Mutational analysis of a nanobody designed against a caspase recruitment domain protein

The target is caspase recruitment domain-containing protein 17 isoform X1 from Colubridae.

Target sequence: MADKKLGEVRTEFIKRVNKTIIKQLLDELLCVGIMSDEEVEEVNVTDKTQDQARILIDNVRKKGPEASRRFIVFLLDRNAFLAEQLDLQAFTAVMLNLLGSACQKFRKSLT

Starting nanobody, numbered sequentially rather than by an antibody scheme: QVQLQESGGGLVQAGGSLRLSCAASGRTDSVNVMGWFRQAPGKEREFVAAVFWRSGLTYNADSVKGRFTISRDNAKNTVSLQMNSLKPEDTAVYYCAALDTGYGTPEFYLYWGQGTQVTVSS

Predicted structure:
């Protein structure tokens, strides 16, 4: 489950992330409707990068496995270095098999 | 609205090689991951390999690790699967898949090709 995976990598994410990655994540999560303008502002007004990271990853984790999958896919697709340091690529097969098993239902949701 | 077209399947002897290709067309700007699944008669569809479109990061299922290599050509919107050291157990219909995050929505969309048959004889 993707939200449990984010819990497992939480400490390492906080240690390794920088403000640029945080801004990129906030832009993506706002764009897809996972985070609101108010939630993004809460992160942006927080001074220390590590505190921003805590607020961000905990916000996404709390919203459950779907939000957490979007976070993981974004990192894997946009920041291979961080994704590899967090060992997120090993989760790829689990995530894609889960989505593949439910894929007939996902195609219906596109209509 | 992503269309996927596989090619390259066929009959090959055990120990041989085969290269599959999948061309993506339509609204592909939001595709994040492309990859391959396979389904043998009487079995469930299983993951084979994936590539993350922008980063180039790849991941292979354990059953094909070291034998199959997935690669991408962003200029042609294609993904390829180089299959080496083929075994009869690799016999299956191989499906190309694309994971599309959609624009402005939190939901993922998964698109499938029609499939291409790979048969490995001894």
């Amino acid at each position: 489950m993707a939200d449990k995976k984010l819990g497992e990598v939480r400490t390492e994410f906080i240690k390794r992330v920088n403000k640029t990655i945080i801004k990129q994540l906030l832009d993506e999560l706002l764009c897809v409707g996972i985070m609101s303008d108010e939630e993004v502002e809460e992160v942006n007004v927080t001074d220390k990068t590590q505190d921003q990271a805590r607020i961000l990853i905990d916000n996404v984790r709390k919203k459950g496995p779907e939000a957490s999958r979007r976070f993981i896919v974004f990192l894997l697709d946009r920041n291979a270095f961080l994704a590899e340091q967090l060992d997120l690529q090993a989760f790829t097969a689990v995530m894609l098999n889960l989505l593949g098993s439910a894929c007939q239902k996902f195609r219906k949701s596109l209509t | 609205q992503v269309q996927l077209q596989e090619s390259g399947g066929g009959l090959v002897q055990a120990g041989g090689s085969l290269r599959l290709s999948c061309a993506a067309s339509g609204r592909t700007d939001s595709v994040n991951v492309m990859g391959w699944f396979r389904q043998a008669p009487g079995k469930e569809r299983e993951f084979v390999a994936a590539v993350f479109w922008r980063s180039g990061l790849t991941y292979n299922a354990d059953s094909v690790k070291g034998r199959f290599t997935i690669s991408r050509d962003n200029a042609k919107n294609t993904v390829s699967l180089q299959m080496n050291s083929l075994k009869p157990e690799d016999t299956a219909v191989y499906y190309c898949a694309a994971l599309d995050t959609g624009y402005g929505t939190p939901e993922f969309y998964l698109y499938w090709g029609q499939g291409t048959q790979v048969t490995v004889s001894s």

All structures and binding outcomes described here are computed predictions, not measurements.

Round 1 introduces p.Phe52Trp and p.Leu99Lys into the binder. Phe52, in CDR2, rests on target Leu76, Asp77 and Thr92; binder Leu99, in CDR3, meets the target's own Leu99. The pair is predicted to destabilize the complex. The pose changes, with Trp52 hydrogen-bonding to the target Leu76 backbone and Lys99 forming a salt bridge with target Asp77. A bigger ring and a charge at a hydrophobic contact may disturb the original fit.

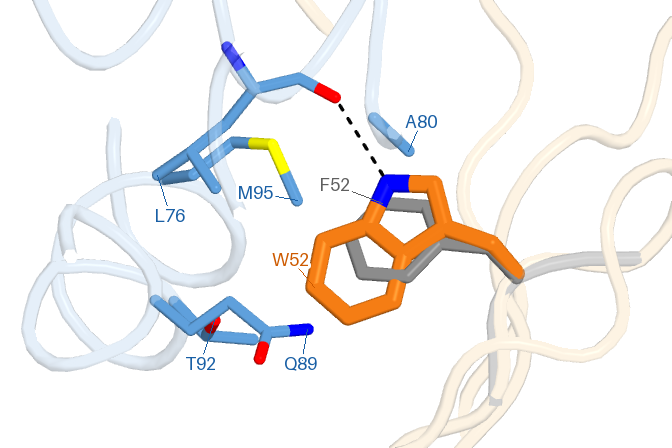
p.Phe52Trp near target Leu76, Thr92 and Met95, with the old side chain gray (overlaid on the new pose), the new one orange and target residues blue. In every panel, a dashed line is a polar contact in that particular model; a bond that most other predictions lack is treated as absent in the text.

Round 2 combines p.Phe52Tyr with p.Ser55Val. Binder Ser55 hydrogen-bonds to the backbones of target Leu76 and Asp77. The variant scores far below the working design, still the starting sequence. Tyr52 keeps the ring's packing and adds a hydrogen bond to target Thr92, but Val55 loses both serine bonds, the likelier cost.

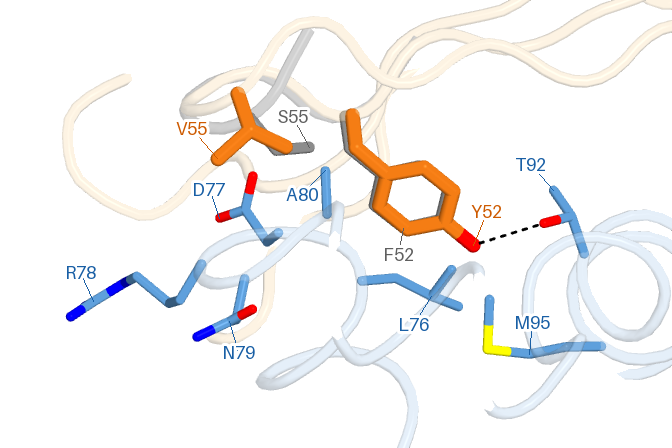
p.Phe52Tyr and p.Ser55Val beside target Leu76, Asp77 and Thr92.

Round 3 tests p.Ser55Thr and p.Thr105Ile. In CDR3, Thr105 makes a backbone hydrogen bond to target Arg70. The predicted effect is negative. Both positions retain their hydrogen bonds, and Thr55 also touches target Arg78 through Ala80, while binder Tyr59 leaves target Thr92. These contacts offer no clear explanation.

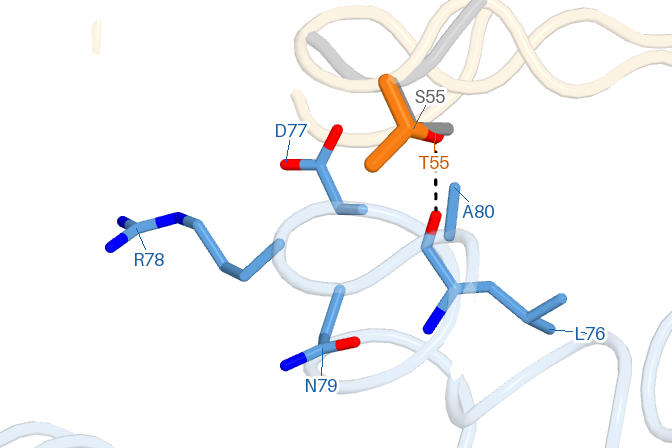
p.Ser55Thr beside target Leu76 through Ala80.

Round 4 pairs p.Phe52Leu with p.Phe108Gly. The CDR3 ring of Phe108 lies against target Arg69, Arg70 and Val73. The mutations are predicted to diminish binding sharply. No reliable pose emerges, plausibly because two loops lose aromatic packing at once.

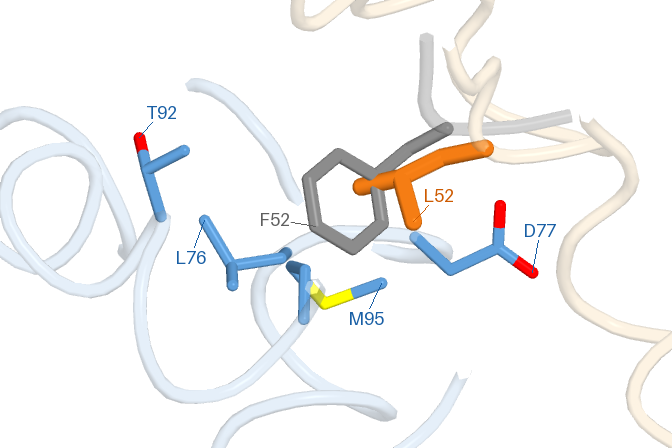
p.Phe52Leu with target Leu76, Asp77 and Thr92.

Round 5 tries p.Phe52Leu with p.Arg54His. Arg54, in CDR2, holds target Asp77 through a salt bridge and a backbone hydrogen bond, while lying against the like-charged target Arg78. This variant scores far below the working design. Its placement is uncertain; losing the ring, the charge or both could be responsible.

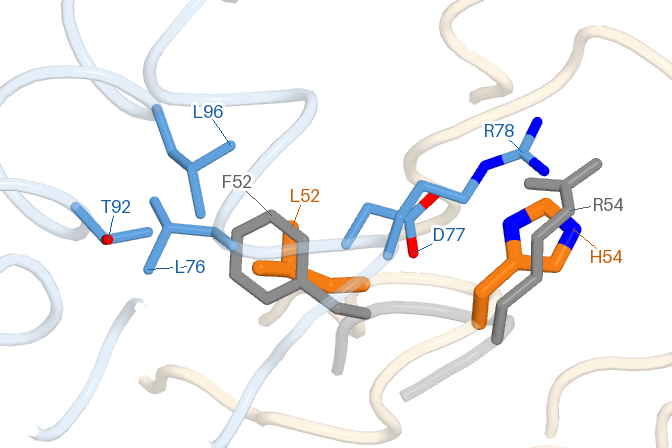
p.Arg54His and p.Phe52Leu near target Asp77, Arg78 and Thr92.

Round 6 makes p.Asn32Leu and p.Thr101Leu. Asn32, in CDR1, touches target Val73 and hydrogen-bonds to target Asp77; Thr101, in CDR3, has packing and a backbone bond with target Arg70. The pair is predicted to destabilize the complex. Both leucines pack without those bonds, and binder Trp53 loses its backbone bond to Asp77, suggesting that hydrophobic contact replaces this polar network poorly.

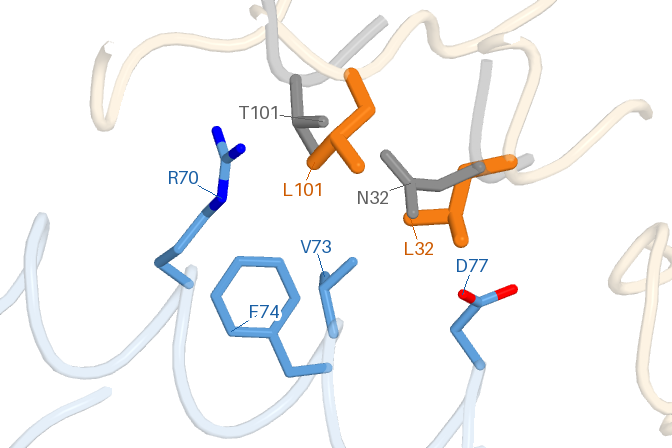
p.Asn32Leu and p.Thr101Leu with target Arg70, Val73 and Asp77.

In round 7, p.Val33Leu accompanies p.Arg54Asp. Val33, in CDR1, only grazes target Val73 and Leu96. The predicted effect is strongly negative. No dependable pose is found, but a carboxylate replacing the arginine would be expected to repel target Asp77.

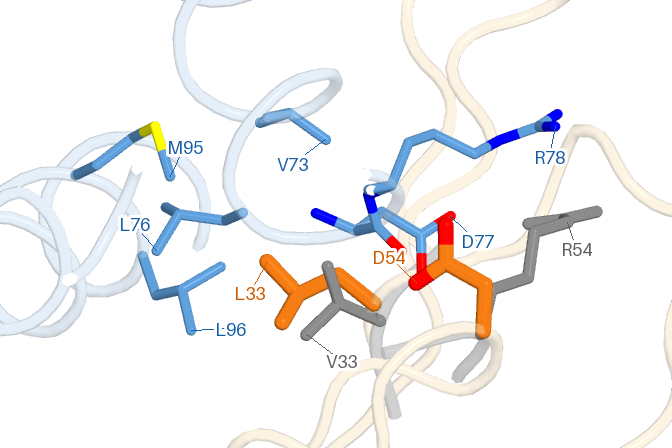
p.Arg54Asp and p.Val33Leu, overlaid on the earlier pose, near target Val73, Asp77 and Leu96.

Round 8 combines p.Val33Leu with p.Pro106Asp. Pro106, in CDR3, contacts target Ile34 and makes a backbone bond to target Arg70. The variant scores below the working design. Leu33 reaches target Leu96, but Asp106 finds no lasting partner, which probably loosens this part of the loop.

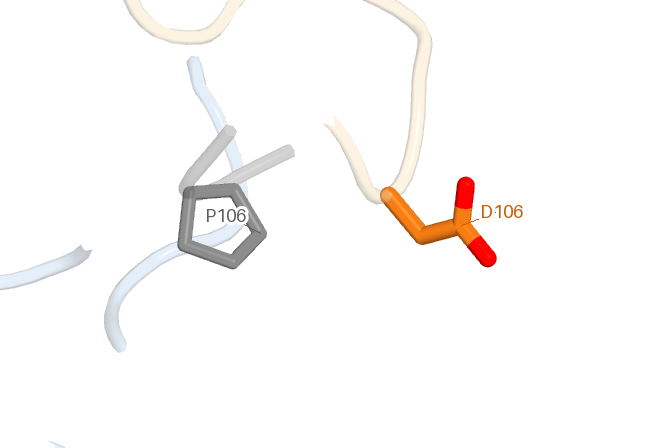
p.Pro106Asp, with the old binder overlaid on the new pose and no target residue near enough to draw.

Round 9 introduces p.Asn32Ser and p.Thr105Ser, shortening residues that hydrogen-bond to target Asp77 and Arg70, respectively. The pair is predicted to boost binding and enters the working design. Ser32 only brushes target Val73 and Asp77, Ser105 keeps the backbone bond, and binder Leu57 gains contact with target Gln89. Smaller side chains may let the loops settle, though the contacts do not establish this.

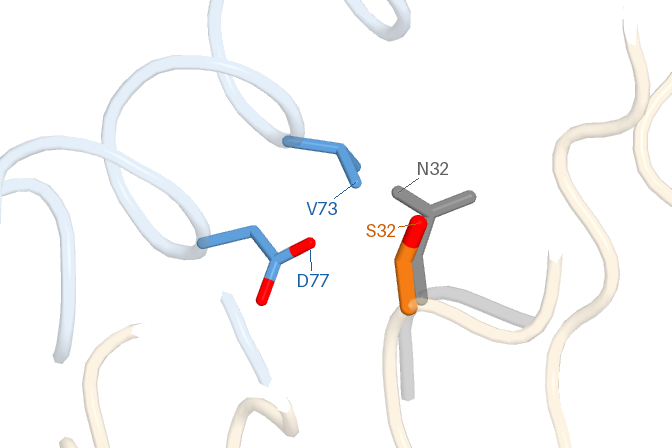
p.Asn32Ser beside target Val73 and Asp77.

Round 10 tests p.Pro106Arg and p.Leu110Phe in CDR3. In the updated design, Pro106 merely skims target Val32, Glu66 and Arg70, as Leu110 does target Leu96, Leu99 and Gly100. The mutations are predicted to stabilize the complex, and both are retained. Arg106 hydrogen-bonds to the target Gly33 backbone and to target Arg70, while Phe110 covers target Leu99, Gly100 and Cys103. Either could help; glycine leaves room for a ring to approach the helix.

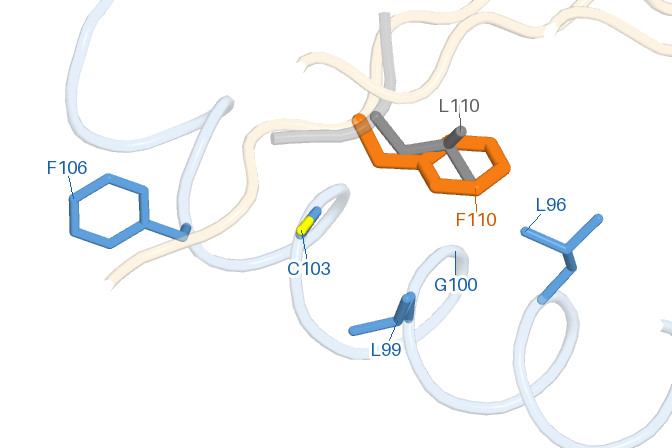
p.Leu110Phe near target Leu99, Gly100 and Cys103.

Round 11 applies p.Arg54Tyr and p.Thr101Val to the salt-bridge partner of target Asp77 and a backbone partner of target Arg70. The result scores far below the working design. Both backbone bonds survive, but tyrosine cannot form the salt bridge, a likely contributor to the decline.

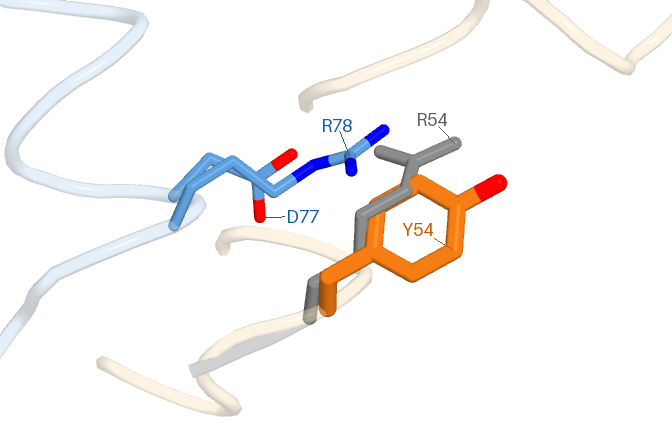
p.Arg54Tyr beside target Asp77 and Arg78.

Round 12 makes p.Ser32Leu and p.Leu99Phe. Binder Ser32 now hydrogen-bonds to target Asp77, and binder Leu99 still meets target Leu99. The pair is predicted to diminish binding greatly. Both new residues pack against target Val73, yet binder positions 32 and 53 lose their bonds to Asp77. As in round 6, leucine at 32 may disrupt this polar site.

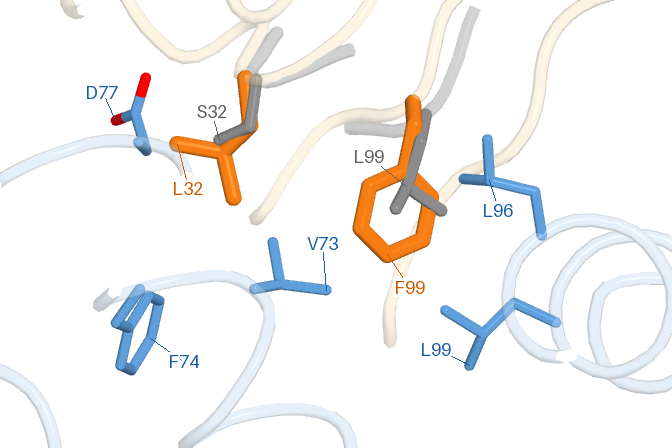
p.Ser32Leu and p.Leu99Phe with target Val73, Asp77 and Leu99.

Round 13 combines p.Phe52Gln and p.Arg106Tyr, replacing the ring on target Leu76 and the arginine bonded to target Gly33. The predicted effect is severely negative. The binder cannot be placed with confidence, as in the earlier variants lacking an aromatic residue at 52, although Tyr106 may contribute.

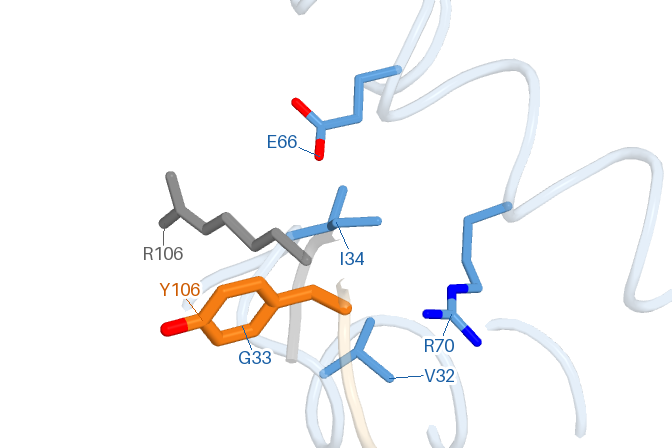
p.Arg106Tyr near target Gly33, Ile34 and Arg70.

Round 14 introduces p.Leu99Val and p.Thr101Glu at the contacts with target Leu99 and Arg70. Predicted binding is essentially unchanged, and neither mutation is kept. Both contacts persist. Glu101 gains a salt bridge to target Arg78 but approaches target Glu28 and Asp77, so attraction and repulsion may cancel.

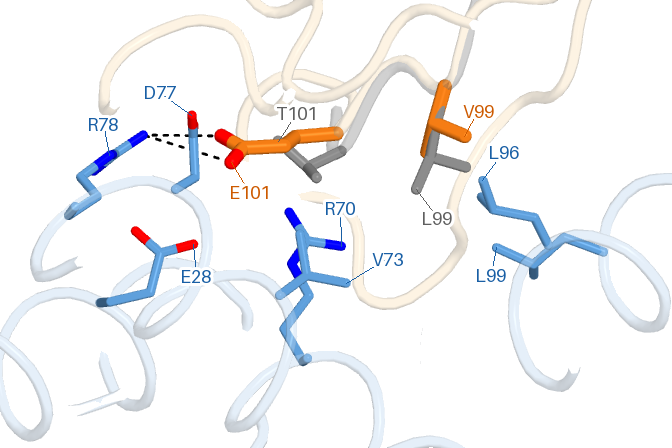
p.Thr101Glu and p.Leu99Val among target Glu28, Asp77, Arg78 and Leu99.

Round 15 tests p.Ser32Ile and p.Phe110Val, exchanging the serine on target Asp77 and the ring over target Leu99, Gly100 and Cys103. They are predicted to destabilize the complex markedly. Val110 reaches only Cys103, and binder positions 32 and 53 again lose their bonds to Asp77. Both losses probably matter.

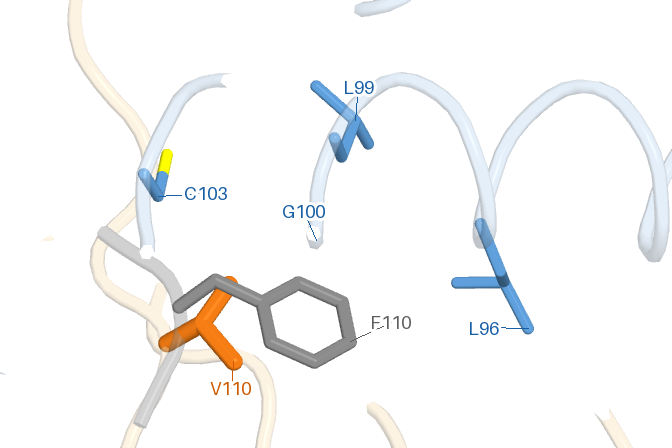
p.Phe110Val beside target Leu99, Gly100 and Cys103.

Round 16 pairs p.Phe52Tyr with p.Thr101Ser. Binder Phe52 still lies on target Leu76, Asp77 and Thr92, and binder Thr101 bonds to target Arg70. The variant scores above the working design and replaces it. Ser101 preserves the backbone bond, while Tyr52 keeps the packing and adds a hydrogen bond to Thr92. That bond is a plausible source of the gain, which would implicate Val55 in round 2, though neither round isolates tyrosine.

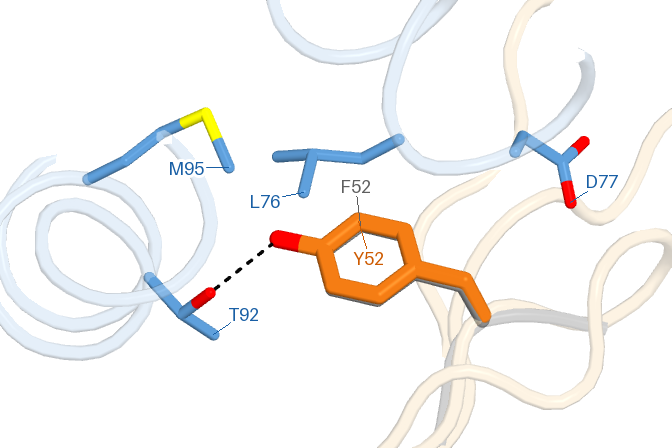
p.Phe52Tyr with target Leu76, Asp77 and Thr92.

Round 17 makes p.Tyr52Pro and p.Arg54Lys, altering two CDR2 residues that rest on target Asp77. The pair is predicted to diminish binding steeply. No trustworthy pose results. Lysine preserves the charge, so ring loss or backbone distortion by proline seems the likelier cause.

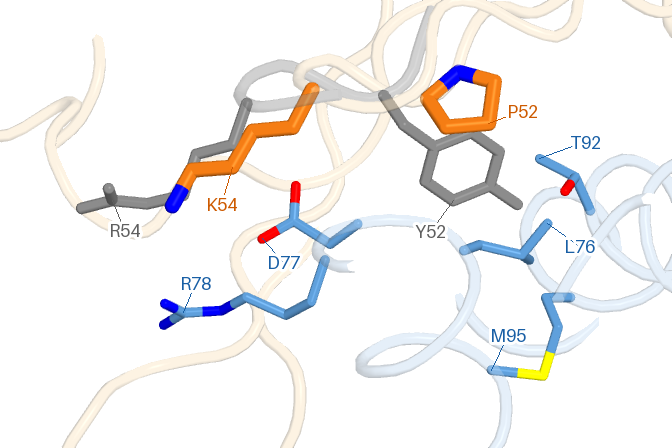
p.Arg54Lys and p.Tyr52Pro near target Asp77, Arg78 and Thr92.

Round 18 introduces p.Tyr59Arg and p.Phe110Glu. Binder Tyr59 spans target Gln89, Ala90 and Thr92, while binder Phe110 covers target Leu99 and Gly100. The predicted effect is strongly negative. Arg59 loses Gln89 and Glu110 loses Gly100, suggesting that flexible, charged side chains suit this uncharged helical surface less well than rings.

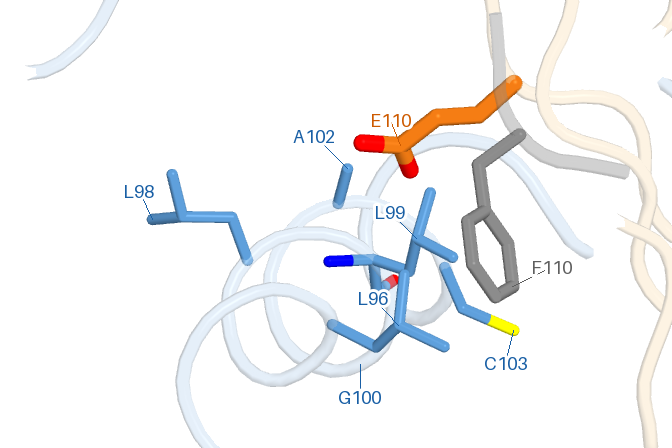
p.Phe110Glu beside target Leu99, Gly100 and Cys103.

The best design is that of round 16, carrying p.Asn32Ser, p.Phe52Tyr, p.Thr101Ser, p.Thr105Ser, p.Pro106Arg and p.Leu110Phe. It scores far above the starting nanobody, and its interface is predicted with confidence.

Final sequence: QVQLQESGGGLVQAGGSLRLSCAASGRTDSVSVMGWFRQAPGKEREFVAAVYWRSGLTYNADSVKGRFTISRDNAKNTVSLQMNSLKPEDTAVYYCAALDSGYGSREFYFYWGQGTQVTVSS

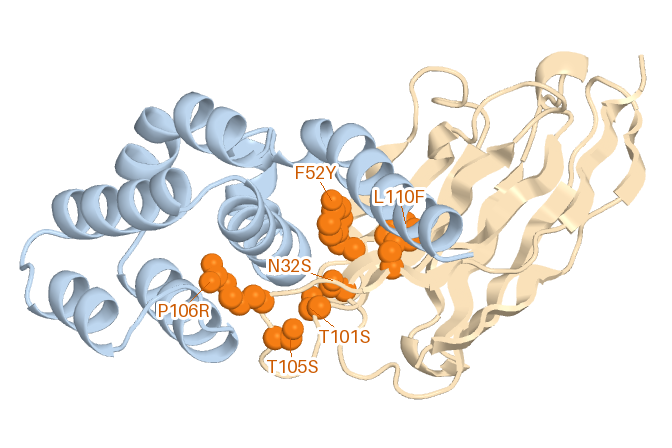
The final complex, with the target pale blue, the binder pale orange and mutated side chains as orange spheres.

The predictions favor a binder whose CDR2 surrounds target Leu76 and Asp77, with tyrosine or phenylalanine at 52, a backbone bond from Trp53, arginine at 54 and serine at 55, supported by a small polar residue at 32. In CDR3, they favor backbone bonds to target Arg70 from serines at 101 and 105 and arginine at 106, with an aliphatic residue at 99. Binder rings at 59, 108 and 110, together with framework Phe37 and Phe47, cover the target helices around Val73, Thr92, Leu96 and Gly100. The predictions disfavor removing the loop rings, placing bulky hydrophobic residues at 32, giving up the positive charge at 54 or the hydroxyl at 55, and introducing charge at 59, 99 or 110. Because the mutations come in pairs, each single-position preference remains an inference.